# Binder side chains at the surface of a DUF2750 domain-containing protein

A tryptophan marks this site on the target, a DUF2750 domain-containing protein, where it lines a hydrophobic pocket between an exposed strand and a cluster of acidic residues.

Target sequence: MSKLNFEKMGDNERYAFLIESAVKNREIWLLKATEGMYAMLEDDNGNQYIPVWPEMKAAADYANDGWEDYTTDRMGIGEYLEWMNELDEDKILVAAFPITGKPIIPINPKVIKEHISNEMNAD

Starting minibinder: QAAAAADLSDLTLSERIQLSLINAFAARYPRRIQAAADAGDEEAAEELYRIYVRVRESFRRSFRLLDEVESDEGGDLRIVPYEPRSRAAQ

The predicted pose of the binder on its target:
């Protein structure tokens, strides 16, 4: 899918696409610095967000100037869901499918975990 | 309900984005439910309705949980590394 298609998506379309892709492909993409260390975004109030993307290219496109130490990383969806428990304990949010130049979509780890789990169950 | 009386001018950017997601993301399900019902696929329509209810409820929980978070509208974001705890990693 081309970069132009993602840039035309509204917030709700990006979120839905993220959830659908994560379940369909059983994977989610992150940015990783060194082995075992992941990119986190922090705002001026100290709120912390782990960014995630539906596809490698979307993550790579977000990693522009200042991201020299980060590369794309694929995580299986089951492993990601377990990680959401840890993020919740640490009061860390998720930034869903960020696009350069647009406000982030913050979501609570418990909530995105529920959304992915619901879609996996095909209910 | 309290949500029906909400004054949108008092909401943060994050809260406005969450309301946009609940209104637009959840609204896709009524159209899909109607399409399944129009096609005579009552099982699909019921399944979609159950999903719709859960999704709407989960977004309302997200809204309440974010009420405690003061995000900086249009502010800069720093990149910092995060190391997951090893016990959760396997």
């Amino acid at each position: 899918m081309s970069k132009l298609n993602f840039e035309k998506m509204g917030d709700n379309e990006r979120y839905a696409f993220l959830i659908e892709s994560a379940v369909k492909n059983r994977e989610i993409w992150l940015l990783k610095a060194t082995e075992g260390m992941y990119a986190m975004l922090e705002d001026d109030n100290g709120n912390q967000y782990i960014p995630v993307w539906p596809e490698m290219k979307a993550a790579a496109d977000y990693a522009n100037d200042g991201w020299e130490d980060y590369t794309t990383d694929r995580m299986g969806i089951g492993e990601y869901l377990e990680w959401m428990n840890e993020l919740d304990e640490d009061k860390i949010l998720v930034a869903a499918f960020p696009i350069t130049g647009k406000p982030i979509i913050p979501i609570n780890p418990k909530v995105i975990k529920e959304h992915i789990s619901n879609e996996m169950n095909a209910d | 309900q309290a949500a029906a009386a909400a004054d949108l001018s008092d909401l943060t950017l994050s809260e406005r984005i969450q309301l946009s997601l609940i209104n637009a993301f959840a609204a896709r399900y009524p159209r899909r439910i109607q399409a399944a019902a129009d096609a005579g696929d009552e099982e699909a329509a019921e399944e979609l309705y159950r999903i719709y209810v859960r999704v709407r409820e989960s977004f309302r929980r997200s809204f309440r949980l974010l009420d405690e978070v003061e995000s900086d509208e249009g502010g800069d974001l720093r990149i910092v590394p995060y190391e997951p705890r090893s016990r959760a990693a396997q």

All structures are computed, and every outcome reflects a predicted interface score, not a measured affinity.

The 90-residue binder lays two helices against the target. A loop then leads to a short strand, which pairs with the target's strand and places binder Tyr82 against target Trp83. Below, residues belong to the binder unless assigned to the target.

## The connecting loop and paired strand

Step 1 puts leucine in place of Glu47, asparagine in place of both Val55 and Glu83, and glutamine in place of Ser71. The result is about level with the start, which is retained. Leu47 reaches target Ala122, while Asn55 and Gln71 hydrogen-bond to target Asn118 and the Ile104 backbone, respectively. These added contacts bring no net gain.

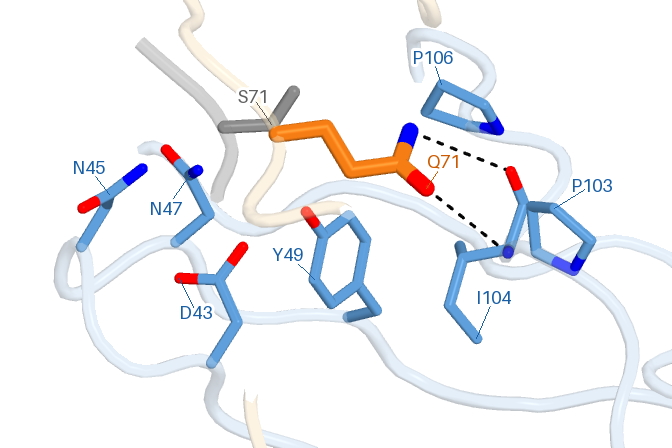
Glutamine (orange) in place of Ser71 (gray), with target residues including Asp43, Tyr49 and Ile104 in blue. Each close-up shows one of several predicted models, with close polar atoms joined by dashes; a bond that most other predictions lack is treated as absent in the text.

Step 2, with tyrosine in place of Leu77 and aspartate in place of Glu83, scores below the start. Leu77 had rested on target Leu41 and Asp43, and Glu83 on target Met37. The variant cannot be placed reliably, leaving the cause open.

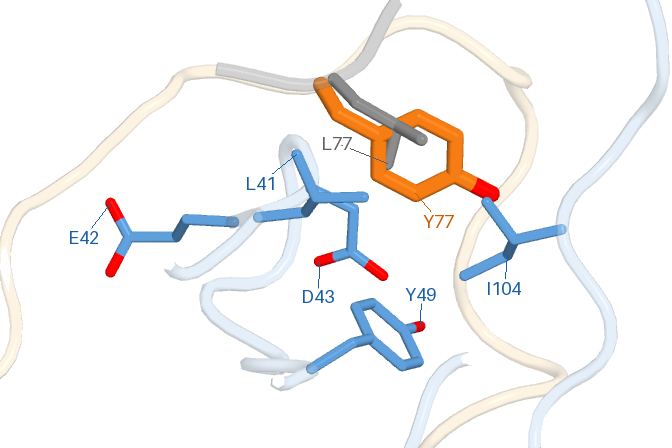
Tyrosine in place of Leu77, near target Leu41 and Asp43.

Step 3 has phenylalanine in place of both Ile17 and Val80, valine in place of Ile79, and histidine in place of Ala88. The modelled interface deteriorates. Ile79 had touched target Trp67 and Tyr70, and Val80 target Met40. Strand packing may suffer, but the new arrangement is too uncertain to tell.

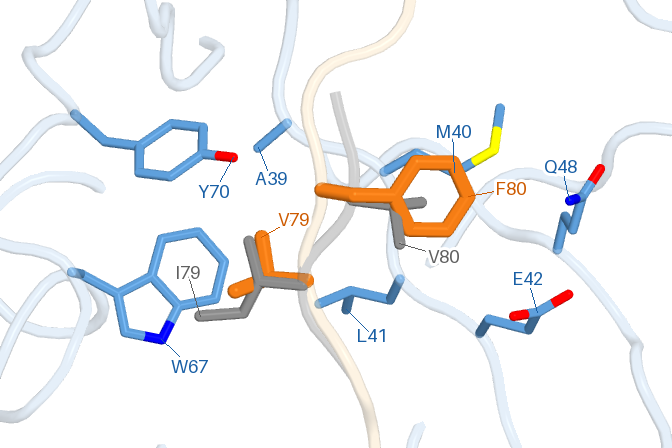
Phenylalanine in place of Val80 and valine in place of Ile79, with target Met40, Trp67 and Tyr70.

Step 4 brings tyrosine in place of Leu13, leucine in place of Ser14, glycine in place of Ala24, and arginine in place of Val80. It scores far above the start, and all four edits carry forward. Arg80 keeps the backbone hydrogen bond to target Met40 and adds a salt bridge to target Glu42. Tyr13 meets target Pro103 and bonds to the target Ile104 backbone, Leu14 covers target Pro106, and Gly24 largely releases target Asn12. Charge pairing and added nonpolar contact may both contribute.

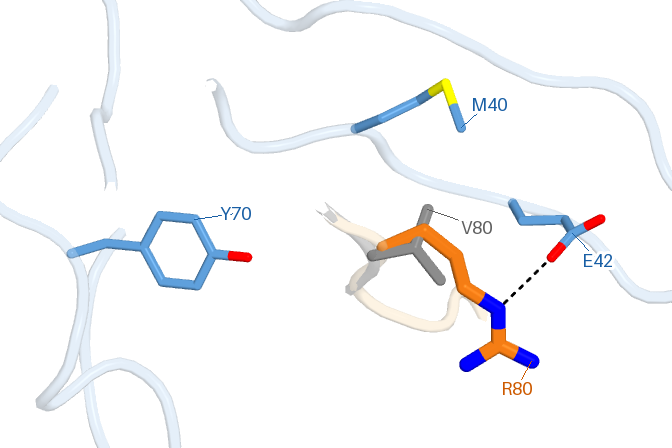
Arginine in place of Val80, with target Met40 and Glu42.

In step 5, with lysine in place of Tyr13 and valine in place of Ile79, the modelled interface deteriorates. Lys13 loses tyrosine's contacts with target Pro103 and Ile104. Val79 still touches target Trp67 and Tyr70, so position 13 seems the likelier cause.

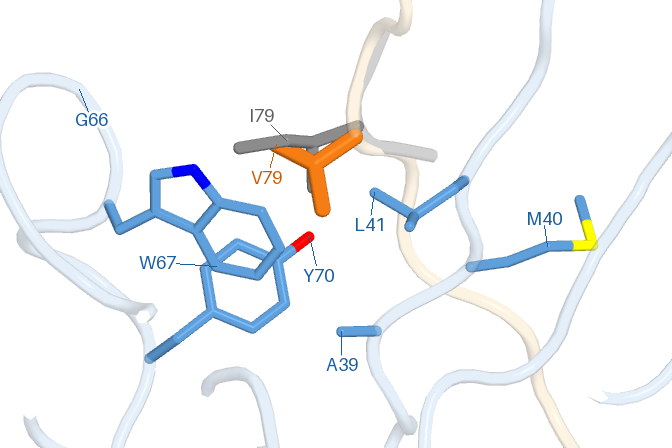
Valine in place of Ile79, beside target Ala39, Trp67 and Tyr70.

Step 6 sets serine in place of both Arg28 and Asp72, aspartate in place of Glu70, and threonine in place of Ser71. It scores below the best design so far. Asp70 preserves the existing contacts, but Thr71 loses a hydrogen bond to target Asp43, and Ser28 leaves target Ala16. The salt bridge from Arg78 to target Glu42 also disappears, so several losses may add up.

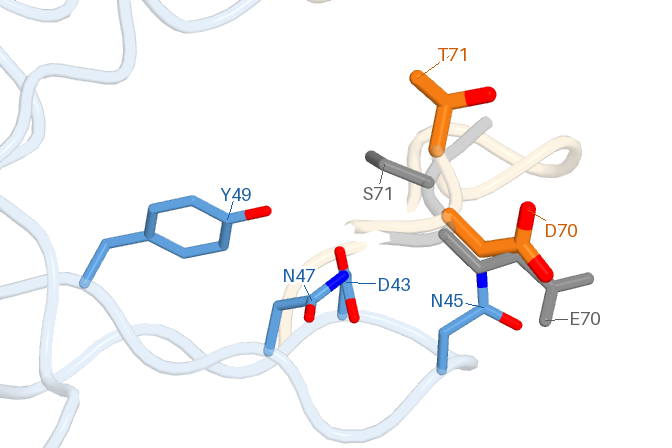
Aspartate in place of Glu70 and threonine in place of Ser71, near target Asp43, Asn45 and Asn47.

## Around the target's acidic strand and loop

Step 7 combines threonine in place of Tyr13, isoleucine in place of Gln18, leucine in place of Ser58, and tyrosine in place of Arg78. The modelled interface deteriorates sharply. No dependable structure emerges, but the edits remove side chains that had hydrogen-bonded to target Ile104, Pro106 and His115, along with the charge paired with target Glu42 and Asp44.

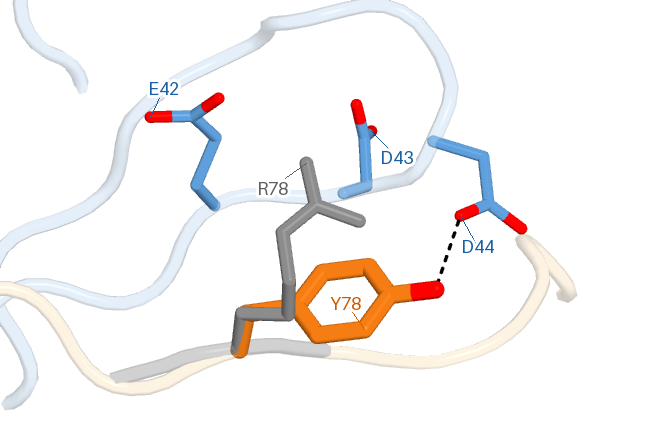
Tyrosine in place of Arg78, with target Glu42, Asp43 and Asp44.

With glutamate in place of Arg80 and asparagine in place of Pro84, step 8 scores far below the best design so far. Asn84 retains proline's packing and gains a backbone bond to target Gly36. Glu80, however, confronts target Glu42 with a like charge, suggesting repulsion. Tyr13 also loses its contacts.

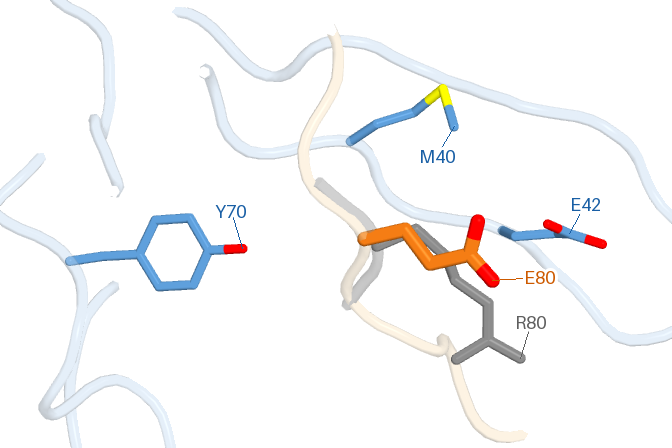
Glutamate in place of Arg80, near target Met40 and Glu42.

Step 9 has alanine in place of Gly24, isoleucine in place of Ser71, valine in place of Arg80, and glycine in place of Arg85. The modelled interface deteriorates. Backbone bonds at positions 80 and 85 survive, but their salt bridges to target Glu42, Glu86, Glu89 and Asp90 do not. New packing by Ala24 and Ile71 apparently fails to compensate.

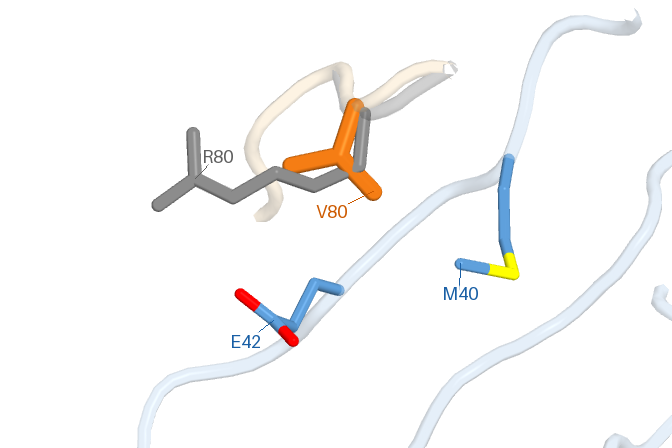
Valine in place of Arg80, beside target Met40 and Glu42.

Step 10 puts glutamate in place of Arg61 and serine in place of Gly75. The modelled interface improves greatly, and both edits are kept. Where glycine made no lasting contact, Ser75 hydrogen-bonds to both the backbone and side chain of target Asp44, plausibly anchoring the loop. Position 61 has no stable partner just before or after the edit, although its contribution cannot be excluded. Elsewhere, Arg28 gains bonds to target Asn12 while Phe25 loses its packing.

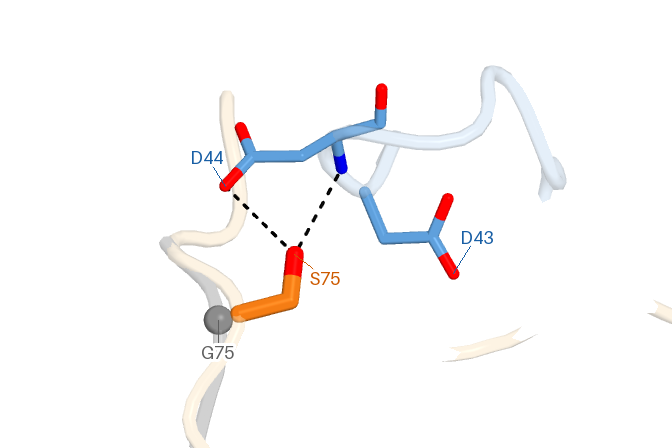
Serine in place of Gly75, with target Asp43 and Asp44.

Step 11 brings isoleucine in place of Leu21, aspartate in place of Leu66, glutamate in place of Asp76, and lysine in place of Arg78. It scores below the step 10 design. Ile21 loses target Asn12, Asp66 leaves the nonpolar patch at target Leu93 and Pro106, and Glu76 remains near the like-charged target Asp44. Lys78 keeps the backbone pairing but neither salt bridge, hinting that arginine's reach and shape matter beyond its charge.

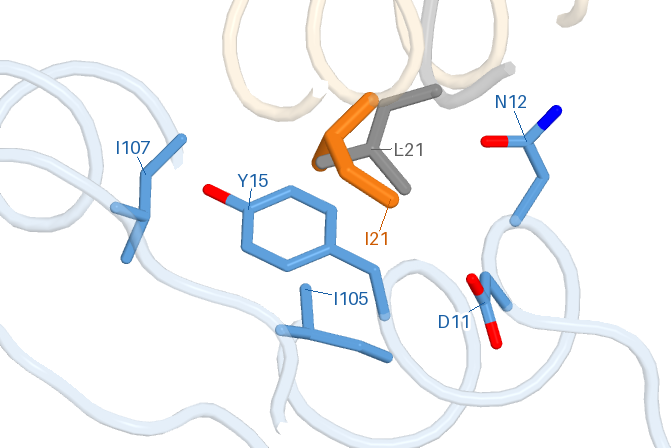
Isoleucine in place of Leu21, among target Asp11, Asn12, Tyr15 and Ile105.

Step 12 carries serine in place of Gly24, alanine in place of Leu77, isoleucine in place of Arg80, and asparagine in place of Glu83. The modelled interface deteriorates markedly. The short Ala77 only grazes target Leu41 and Asp43, and Ile80 touches target Glu42 without pairing its charge. Either loss could matter.

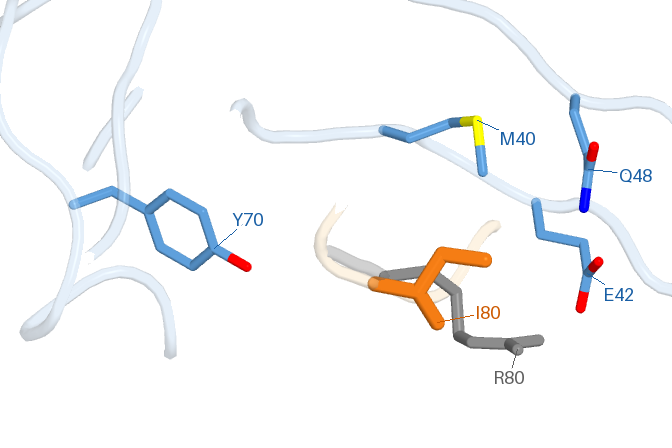
Isoleucine in place of Arg80, with target Met40 and Glu42.

## The flanking loops and helical face

With valine in place of Glu70 and glycine in place of Ser71, step 13 scores far below the best design so far. Position 70 loses its backbone hydrogen bond to target Asn47, and Arg28 its bonds to target Asn12. A branched residue beside a flexible glycine may reshape the loop.

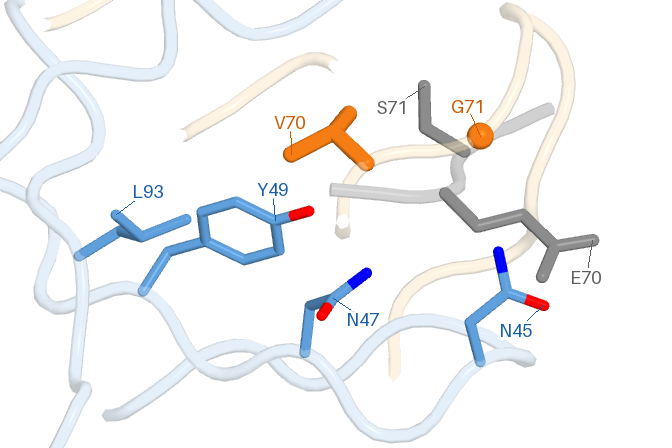
Valine in place of Glu70 and glycine in place of Ser71, near target Asn45 and Asn47.

Step 14 sets lysine in place of Phe59, leucine in place of Glu83, arginine in place of Pro84, and phenylalanine in place of Arg85. The modelled interface deteriorates steeply. Arg84 gains a salt bridge to target Glu79, but Phe85 forfeits those to target Glu89 and Asp90. Lys59 gives up packing against target Tyr15 and His115, and Leu83 leaves target Met37. Together, the losses appear to dominate.

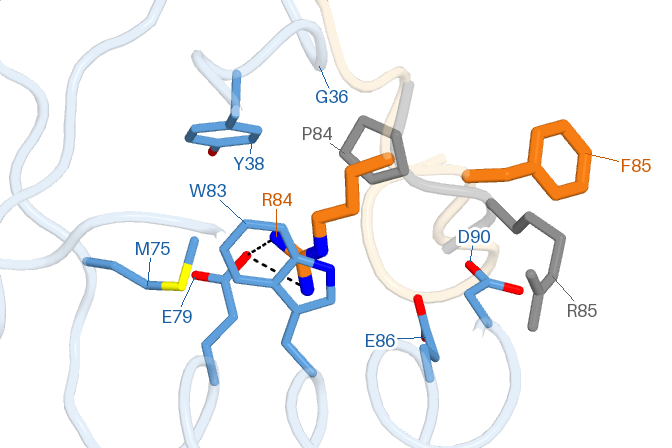
Arginine in place of Pro84 and phenylalanine in place of Arg85, with target Glu79, Trp83 and Glu86.

Step 15, with alanine in place of Leu14 and tyrosine in place of Leu66, scores far below the best design so far. Ala14 scarcely reaches target Pro106. Tyr66 adds hydrogen bonds to the target backbone at Pro106 and Asn108 but no longer packs against that proline. Uncovering its nonpolar ring may cost more than these bonds return.

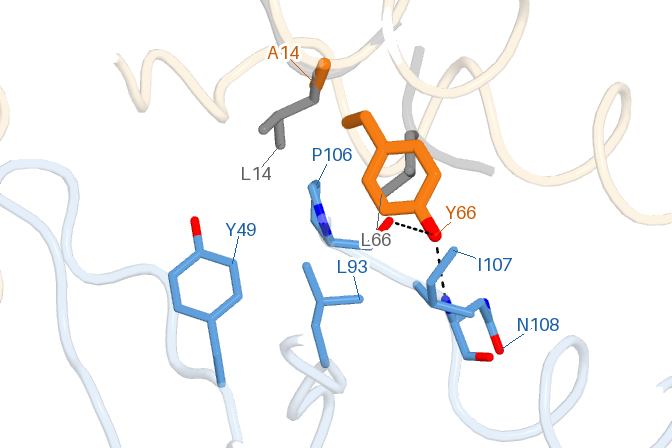
Tyrosine in place of Leu66 and alanine in place of Leu14, around target Leu93, Pro106 and Asn108.

Step 16 combines lysine in place of Arg28, aspartate in place of Glu61, threonine in place of Glu70, and glutamate in place of Arg80. The modelled interface deteriorates greatly. Lys28 trades target Asn12 for salt bridges to target Glu20 and Glu119, and Thr70 shifts its backbone bond from target Asn47 to Asn45. Glu80 again faces target Glu42, consistent with repulsion, though neither step 8 nor this one isolates it.

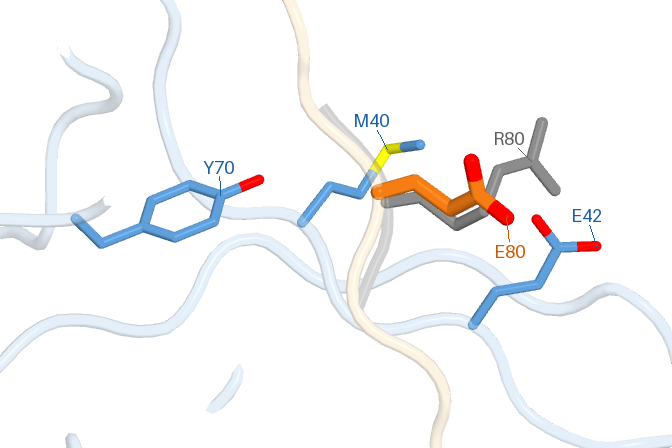
Glutamate in place of Arg80, with target Met40, Glu42 and Tyr70.

## The whole interface

The best design overall comes from step 10 and includes the edits of step 4. It scores far above the start, with a confidently predicted interface.

Final sequence: QAAAAADLSDLTYLERIQLSLINGFAARYPRRIQAAADAGDEEAAEELYRIYVRVRESFRESFRLLDEVESDEGSDLRIRPYEPRSRAAQ

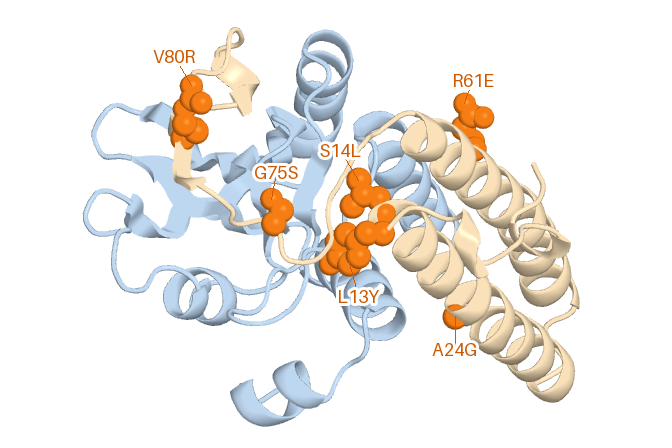
The final complex, with the target pale blue, the binder pale orange and side chains that differ from the start as orange spheres.

The predictions favor a binder strand paired with target Tyr38, Met40 and Glu42, with arginines at 78, 80 and 85 meeting nearby target acids. Tyr82 fills the pocket at target Trp83, though no edit tests it. In the loop, they favor leucine at 77, serine at 75 against target Asp44, and a backbone at 70 that reaches target Asn47.

On the helices, the preferred side chains are tyrosine at 13 against target Pro103, leucines at 14 and 66 around target Pro106, and phenylalanine at 59 beside target Tyr15 and His115. The predictions disfavor an acid at 80, charges at 59 or 66, and alanine at 14 or 77. Because every step combines edits, each of these preferences remains an inference.